Biochemist: A phenylalanine sits on the exposed sheet of our target, a bacterial aromatic-ring-hydroxylating dioxygenase, among hydrophobic and charged neighbours.

The target sequence is MGADVWDGDPELIADHDLLHRVQAFTNREARLLDTGRVREWLDEMIHPDIRYVIISRQLRYIEERRYLQPDTVFIYDDDHGALNARVEQQLHPQNWRINPREAYVRIGTNLEVTKGSAKDRLFVRTNWHLRRMRRQYQIDDFIYSRHDELVITPDQGFKFVKRFIAFAERGVQGRNMTLFL

The starting 68-residue minibinder is MRILLYIDGELRYEFEDVDDMIERLFWLIFSGRISDDEGVEILYLLDEKMREQPGAEELVISIRRKHQ

Structure prediction before any mutation:
Amino acid sequence: MGADVWDGDPELIADHDLLHRVQAFTNREARLLDTGRVREWLDEMIHPDIRYVIISRQLRYIEERRYLQPDTVFIYDDDHGALNARVEQQLHPQNWRINPREAYVRIGTNLEVTKGSAKDRLFVRTNWHLRRMRRQYQIDDFIYSRHDELVITPDQGFKFVKRFIAFAERGVQGRNMTLFL
Amino acid sequence: MRILLYIDGELRYEFEDVDDMIERLFWLIFSGRISDDEGVEILYLLDEKMREQPGAEELVISIRRKHQ
């Protein structure tokens, strides 16, 4: 044999003050992103060494012959520069994707916090449901697990330094991944 | 579909299916057992293997580490 065996979930941090502060941090992030304050989000909440990875899969229904496709994994891998370019694109005055007919609401839950890779790091796992309402009557729902590493800053605040996101499925509404998740 | 992950010629991890692999790979990255670059490389290889071998019962993914 020789393969390592998954030996269980990491021990969750139960410190109420820490959990409250992490929850408040992620709540502020959600508010900034849902209200289009993406420049503030990037400048205040994201560490310059950020690694931002999105994994999207297409679910195949074998019994539906007309929709059979190979199972696939789409990978988006952004650094801070790539995120900045996306922020600038979203804020460009003539970008129709950001006109006032798009609205966002996201709901985060199942917050779990564990010790991260170092003593000034935390690993944070959350589940999200993001609804995007585009133009008239176009509604997209994104359900995903989000895995974050936070750096604890010297002032006892936080910044996101790593984010890995997995979707359960890409869906037909998964194109134009200009959303911040 | 079972996935076997070899590192430097040694079988290091075994996953029950693609969903199991993705969830456990994130933990391996965040725990420092696999680097960020290694994790992303593994994900690209997974995508490649799945496209090449649709319906396979088992996929083998191999990576090499740089000198430690």
């Amino acid at each position: 044999m020789g393969a390592d065996v998954w030996d269980g979930d990491p021990e969750l941090i139960a410190d109420h003050d820490l959990l409250h502060r992490v929850q408040a941090f992620t709540n502020r992030e959600a508010r900034l992103l849902d209200t289009g304050r993406v420049r503030e989000w990037l400048d205040e909440m994201i560490h310059p060494d950020i690694r931002y990875v999105i994994i999207s899969r297409q679910l195949r229904y074998i019994e539906e012959r007309r929709y059979l496709q190979p199972d696939t994994v789409f990978i988006y891998d952004d650094d801070h520069g790539a995120l900045n370019a996306r922020v600038e694109q979203q804020l460009h005055p003539q970008n129709w994707r950001i006109n006032p007919r798009e609205a966002y609401v996201r709901i985060g839950t199942n917050l779990e916090v564990t010790k991260g890779s170092a003593k000034d790091r935390l690993f944070v796992r959350t589940n999200w449901h993001l609804r995007r309402m585009r133009r008239q009557y176009q509604i997209d729902d994104f359900i995903y697990s989000r895995h974050d590493e936070l750096v604890i800053t010297p002032d006892q605040g936080f910044k996101f330094v790593k984010r890995f996101i997995a979707f359960a499925e890409r869906g037909v509404q998964g194109r134009n991944m200009t959303l911040f998740l | 579909m079972r996935i076997l992950l070899y590192i430097d010629g040694e079988l290091r991890y075994e996953f029950e299916d693609v969903d199991d692999m993705i969830e456990r790979l994130f933990w391996l990255i965040f725990s420092g057992r696999i680097s960020d670059d290694e994790g992303v490389e593994i994900l690209y290889l997974l995508d490649e293997k799945m496209r090449e071998q649709p319906g396979a019962e088992e996929l083998v993914i191999s990576i090499r580490r740089k000198h430690q």

How does it sit?

Structural biologist: All structures and outcomes here are computed predictions, not measurements. The binder's first helix covers that residue, target Phe164, along with Ile55 and His147. Its second helix runs past target Arg51, Val73 and Ile75, and a strand pairs with the target's N-terminal loop. Each mutant is compared with the incumbent, the best design so far.

Biochemist: What about Ile22Ala+Arg24Ile+Phe30Tyr? In the first helix, Ile22 touches target Ile55 and Arg57, Arg24 touches Trp6, and Phe30 meets Phe123 and His147.

Structural biologist: This mutant is predicted to bind worse. No reliable pose emerges. Lost bulk at 22 or the added hydroxyl at 30 could be responsible, but the edits cannot be separated.

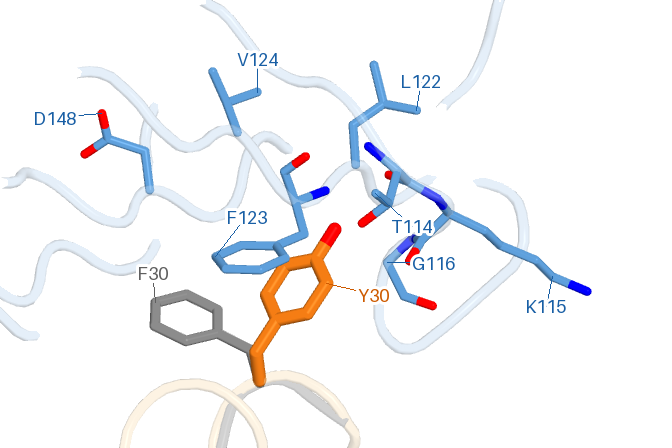
Phe30Tyr overlaid on the earlier pose near target Phe123 and Asp148, with the old side chain gray, the new one orange and target residues blue. Throughout, dashed lines are the polar contacts of just the one model drawn; the text goes by what most predictions agree on, which may be fewer bonds.

Biochemist: And Arg12Leu+Phe26His+Arg51Ala? Binder Arg12 makes a backbone hydrogen bond and salt bridge with target Asp4, Phe26 lies against Ile55, His147 and Phe164 through Ala166, and the binder's Arg51 touches Thr72.

Structural biologist: The trio is predicted to diminish binding, and the placement becomes uncertain. A polar ring on a largely hydrophobic patch is one possible cause.

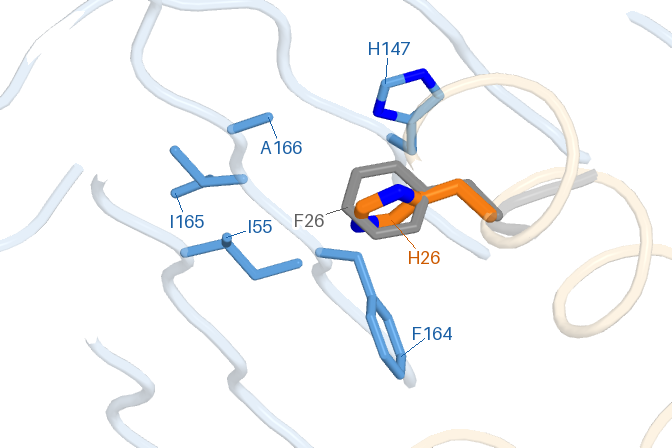
Phe26His overlaid on the earlier pose, with target Ile55, His147 and Phe164.

Biochemist: Take Tyr44Arg+Asp47Glu+Gly55Arg. In the second helix, Tyr44 rests on target Ile75 and Asp47 hydrogen-bonds to Val73's backbone. Loop residue Gly55 has no lasting partner.

Structural biologist: This one is predicted to bind better and becomes the incumbent. Arg44 still touches Ile75, Glu47 touches Val73 without the hydrogen bond, and Arg55 finds no stable partner. These contacts do not explain the gain.

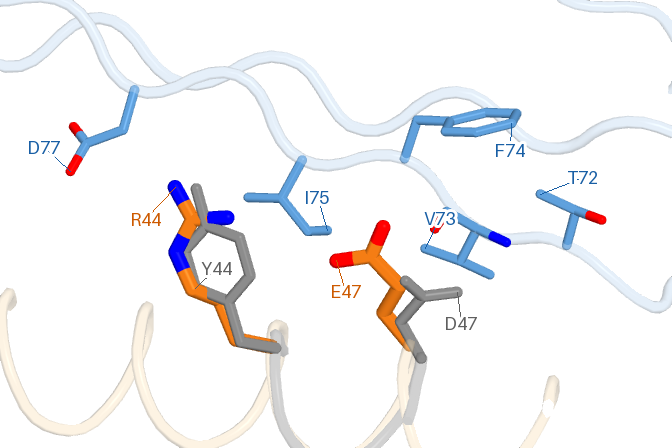
Asp47Glu and Tyr44Arg beside target Val73, Ile75 and Asp77.

Biochemist: What of Arg12Lys+Val18Leu+Ile29Val? Arg12 pairs with target Asp4's backbone, while first-helix Val18 touches Arg57 and Ile29 touches Phe164.

Structural biologist: Together they are predicted to diminish binding. Lys12 keeps the pairing and Leu18 adds Val73, but Val29 leaves Phe164 and only grazes Lys162. Binder Asp19 also nears target Glu169, so lost packing and repulsion may both contribute.

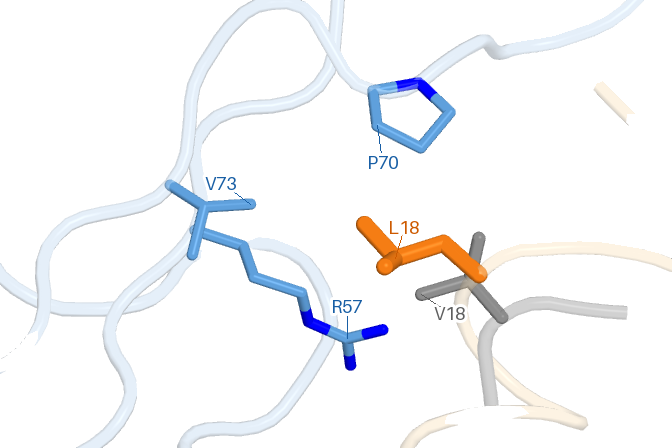
Val18Leu with target Arg57, Pro70 and Val73.

Biochemist: How does Leu43Ala fare? This second-helix leucine sits against target Ile55 and Ile75.

Structural biologist: It is predicted to bind worse. Alanine reaches both isoleucines, but binder contacts with target Ala3, Trp6 and Phe123 disappear while Ile22 gains Arg57. The smaller side chain may let the binder shift.

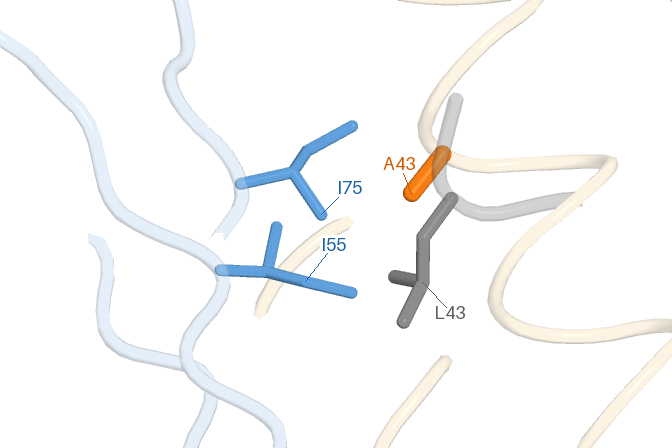
Leu43Ala against target Ile55 and Ile75.

Biochemist: And Asp19Glu, where the first helix forms a salt bridge with target Arg57?

Structural biologist: The edit is predicted to diminish binding. Glutamate only brushes Arg57. Since the charge is unchanged, the extra methylene probably misplaces the carboxylate.

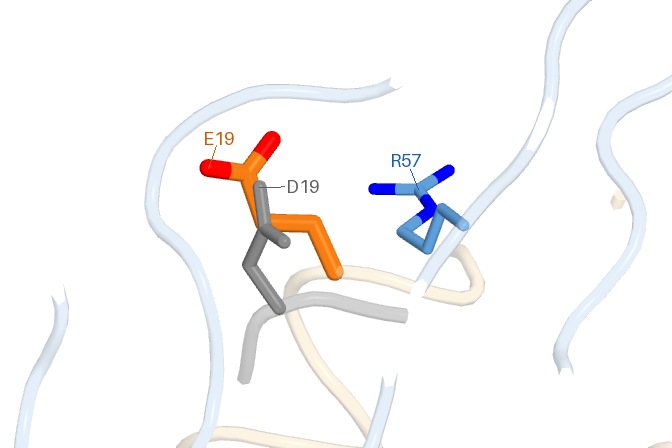
Asp19Glu beside target Arg57.

Biochemist: What happens with Phe26Asp, at the ring lying on target Ile55, His147 and Phe164?

Structural biologist: It is predicted to bind far worse, with no dependable pose. Burying a carboxylate there likely costs hydration as well as hydrophobic packing.

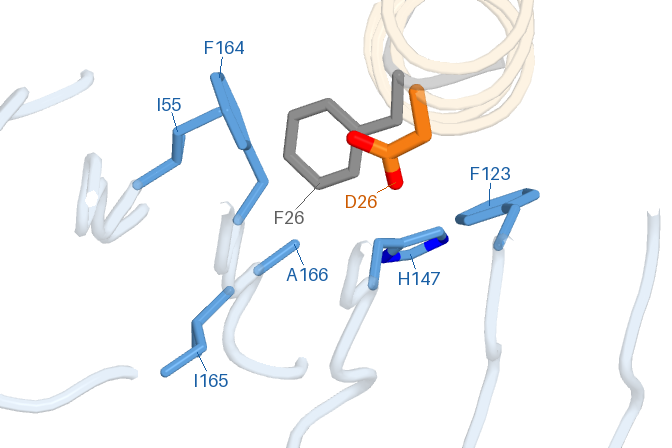
Phe26Asp overlaid on the earlier pose, with target Ile55, His147 and Phe164.

Biochemist: Consider Arg12Leu+Ile22Gln+Val40Met. Arg12 pairs with target Asp4, Ile22 touches Ile55, and second-helix Val40 meets Arg51 and Asp77.

Structural biologist: The set is predicted to diminish binding sharply, leaving the docking unresolved. Glutamine may suit Ile55 poorly and methionine may crowd its neighbours, but neither is tested alone.

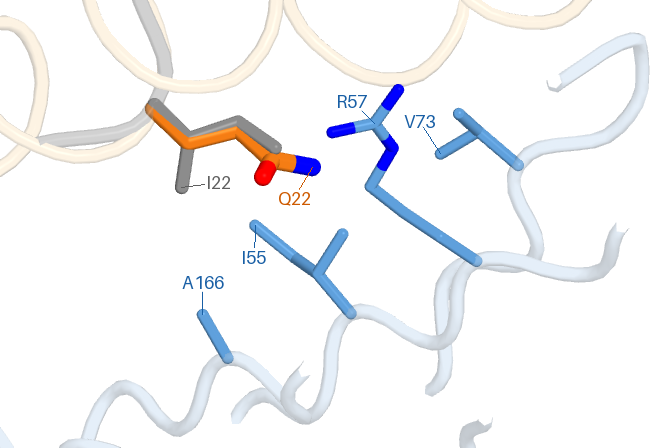
Ile22Gln overlaid on the earlier pose near target Ile55 and Arg57.

Biochemist: And Arg33Asp+Asp36Glu+Arg55Ile? Loop residue Arg33 forms a salt bridge with target Asp7. Second-helix Asp36 forms one with Lys162 and touches Arg51, while binder Arg55 has no regular partner.

Structural biologist: This mutant is predicted to bind much worse and has no trustworthy pose. Reversing the charge facing Asp7 is a plausible cause, though lengthening residue 36 could matter too.

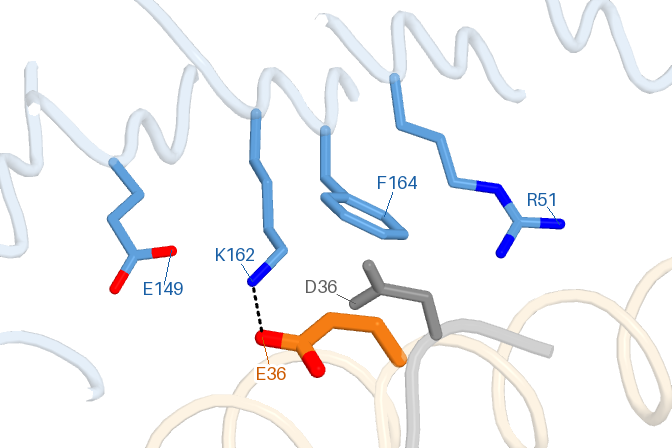
Asp36Glu with target Arg51, Glu149 and Lys162.

Biochemist: What about Glu23Tyr+Phe30Met+Arg55Ser? First-helix Glu23 has a salt bridge to target Arg125 and a hydrogen bond to His147. Phe30 touches Phe123, His147 through Glu149, Lys162 and Phe164. Arg55 remains unpartnered.

Structural biologist: These are predicted to diminish binding. Tyr23 and Ser55 hold no lasting contact, and Met30 loses Asp148 and Glu149. Binder Trp27 trades Phe123 for Arg125, and Arg44 gains a salt bridge to target Asp77, apparently too little compensation.

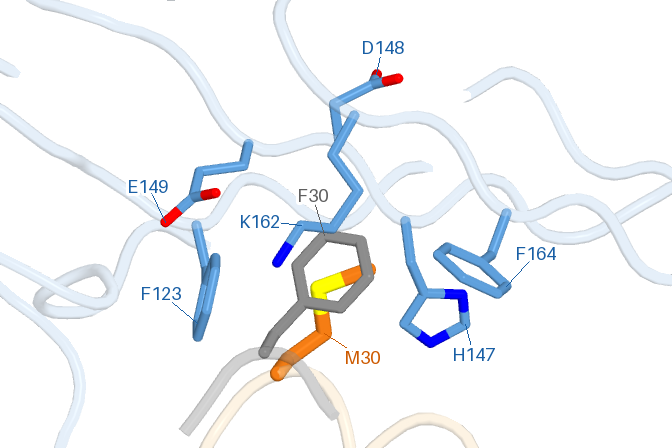
Phe30Met among target Phe123, His147 and Phe164.

Biochemist: Take Asp19Asn+Arg24Ala+Arg33Phe. Asp19 and Arg33 form salt bridges with target Arg57 and Asp7, and Arg24 leans on Trp6.

Structural biologist: The combination is predicted to bind worse. Asn19 hydrogen-bonds to Arg57 and touches Ala168, but Ala24 and Phe33 disengage, and the binder's strand releases target Ala3 and Asp4. The lost charge pairs may loosen the whole edge.

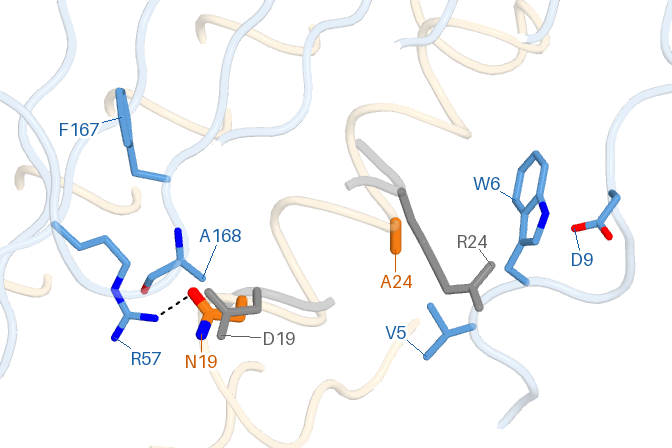
Asp19Asn and Arg24Ala with target Arg57, Ala168 and Trp6.

Biochemist: How about Ile29Glu, where isoleucine rests on target Phe164?

Structural biologist: That is predicted to diminish binding greatly, and no convincing pose remains. The aromatic ring probably needs a nonpolar partner, even with target Lys162 nearby.

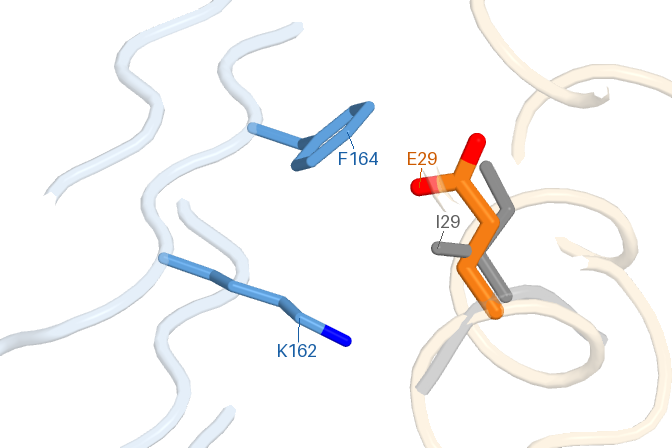
Ile29Glu overlaid on the earlier pose beside target Lys162 and Phe164.

Biochemist: And Asp37Tyr? This second-helix aspartate forms a salt bridge with target Arg51.

Structural biologist: The mutant is predicted to bind far worse, without a settled placement. Tyrosine removes the charge and adds bulk, and either could disrupt the fit.

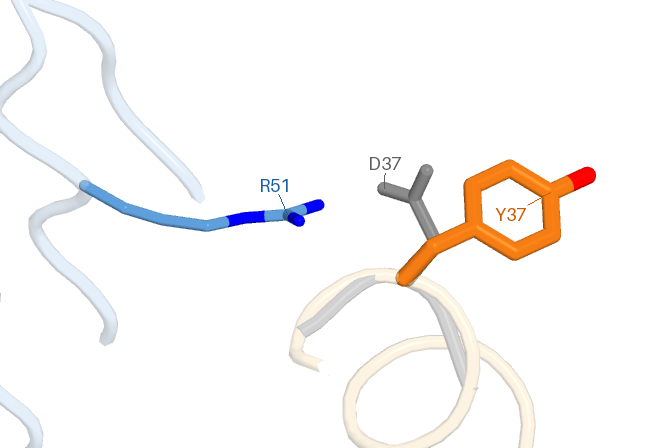
Asp37Tyr overlaid on the earlier pose beside target Arg51.

Biochemist: What of Ile29Met+Asp37Asn+Leu43Gln? The old residues meet target Phe164, Arg51, and the Ile55 and Ile75 pair, respectively.

Structural biologist: They are predicted to diminish binding severely, and the pose is unreliable. Neutralizing the acid and putting an amide against isoleucines both look costly, though their shares are unknown.

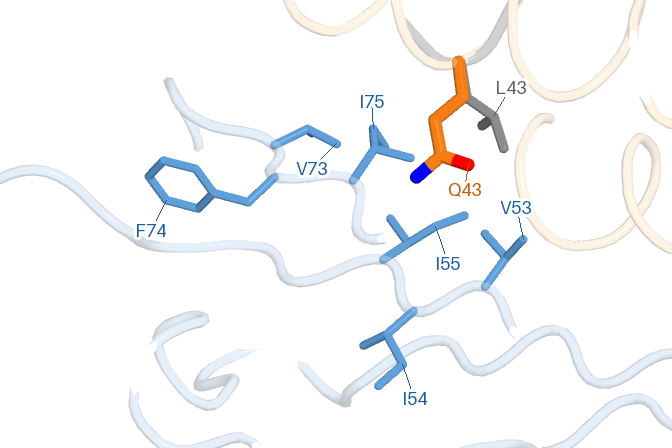
Leu43Gln overlaid on the earlier pose near target Ile55 and Ile75.

Biochemist: Consider Glu14Asp+Phe26Ile. Strand residue Glu14 touches target Ala3, and Phe26 covers Ile55, His147 and Phe164 through Ala166.

Structural biologist: The pair is predicted to boost binding and becomes the incumbent. Asp14 only skims Ala3. Ile26 keeps Ile55, His147 and Phe164, giving up Ile165 and Ala166, while binder Glu47 gains target Phe74. Position 26 seems to need hydrophobicity rather than a ring, but neither edit can take sole credit.

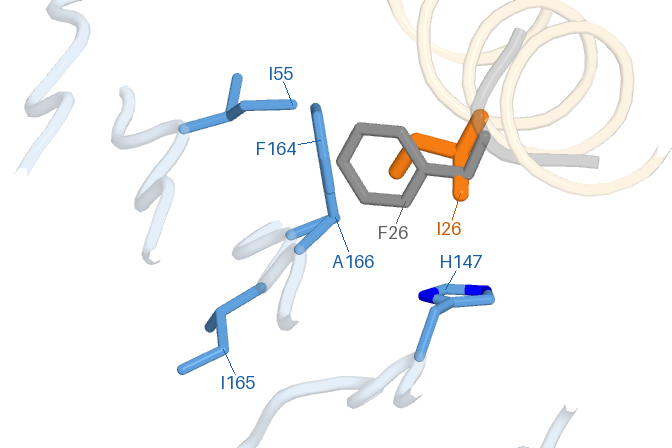
Phe26Ile with target Ile55, His147 and Phe164.

Biochemist: And Trp27Arg? This first-helix tryptophan lies against Trp6 and Pro10 in the target's N-terminal loop.

Structural biologist: It is predicted to bind better, so it takes over as incumbent. Arg27 keeps Trp6 and adds a salt bridge to Asp9, although binder Phe30 loses target Glu149. Arginine probably suits this acidic loop by combining a long stem for packing with a positive tip.

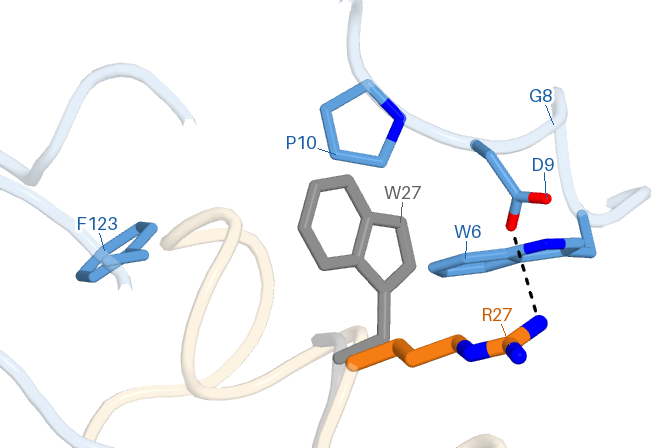
Trp27Arg with target Trp6, Asp9 and Pro10.

Biochemist: What does Val18Asp do, where valine touches target Arg57?

Structural biologist: It is predicted to diminish binding. Asp18 forms a salt bridge with target Arg170 but leaves Arg57, and binder Val40 loses target Arg51. An exposed charge pair may not repay the lost packing.

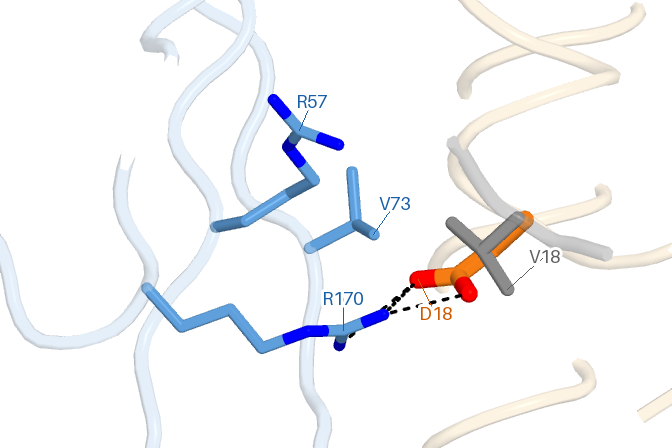
Val18Asp with target Arg57 and Arg170.

Biochemist: How about Phe30Trp+Arg55Lys? Phe30 touches target Phe123, His147, Asp148, Lys162 and Phe164, and binder Arg55 now sits near the like-charged target Arg65.

Structural biologist: This mutant is predicted to bind worse. Lys55 has no lasting contact, and Trp30 keeps only Phe123 and His147. Binder Ile26 loses target Phe164, and the salt bridges from Arg27 and Arg33 vanish. The larger ring may lever the helix away, though that edit is not isolated.

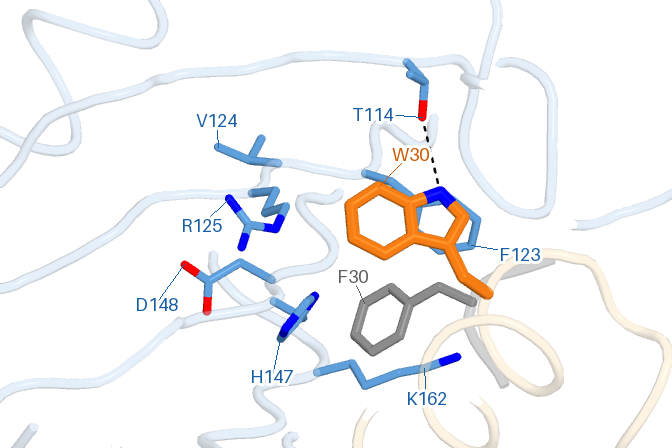
Phe30Trp with target Phe123, His147 and Lys162.

Biochemist: Which design comes out best?

Structural biologist: The incumbent carrying Glu14Asp+Phe26Ile+Trp27Arg+Tyr44Arg+Asp47Glu+Gly55Arg. It is predicted to bind far better than the start, with a confidently modelled interface.

Its sequence is MRILLYIDGELRYDFEDVDDMIERLIRLIFSGRISDDEGVEILRLLEEKMREQPRAEELVISIRRKHQ

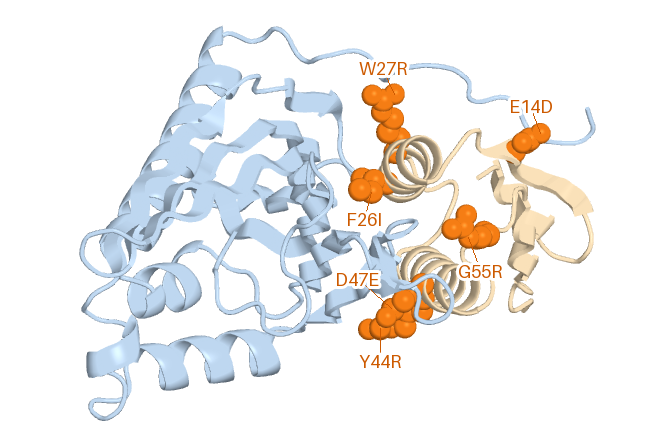
The final complex, with the target pale blue, the binder pale orange and side chains that differ from the start as orange spheres.

Biochemist: So what does this target want?

Structural biologist: The predictions favor a hydrophobic centre with matched charges around it. Binder Ile26, Ile29 and Phe30 cover target Phe164 and its neighbours, Ile22 and Leu43 cover Ile55, with Leu43 also reaching Ile75, and Val18 rests on Arg57. The case for Ile22 and Phe30 comes only from combined edits.

Around that centre, they favor aspartates at binder 19 and 37, facing target Arg57 and Arg51, and arginine at 27, reaching Trp6 and Asp9. With less direct support, they favor keeping Asp36 against target Lys162, Arg33 against Asp7, and the strand pairing with Asp4.

They disfavor acids at binder 18, 26 or 29, shrinking Leu43, lengthening Asp19, replacing Asp37 with a bulky neutral ring, and probably enlarging Phe30. A new salt bridge seems most useful when the packing around it survives.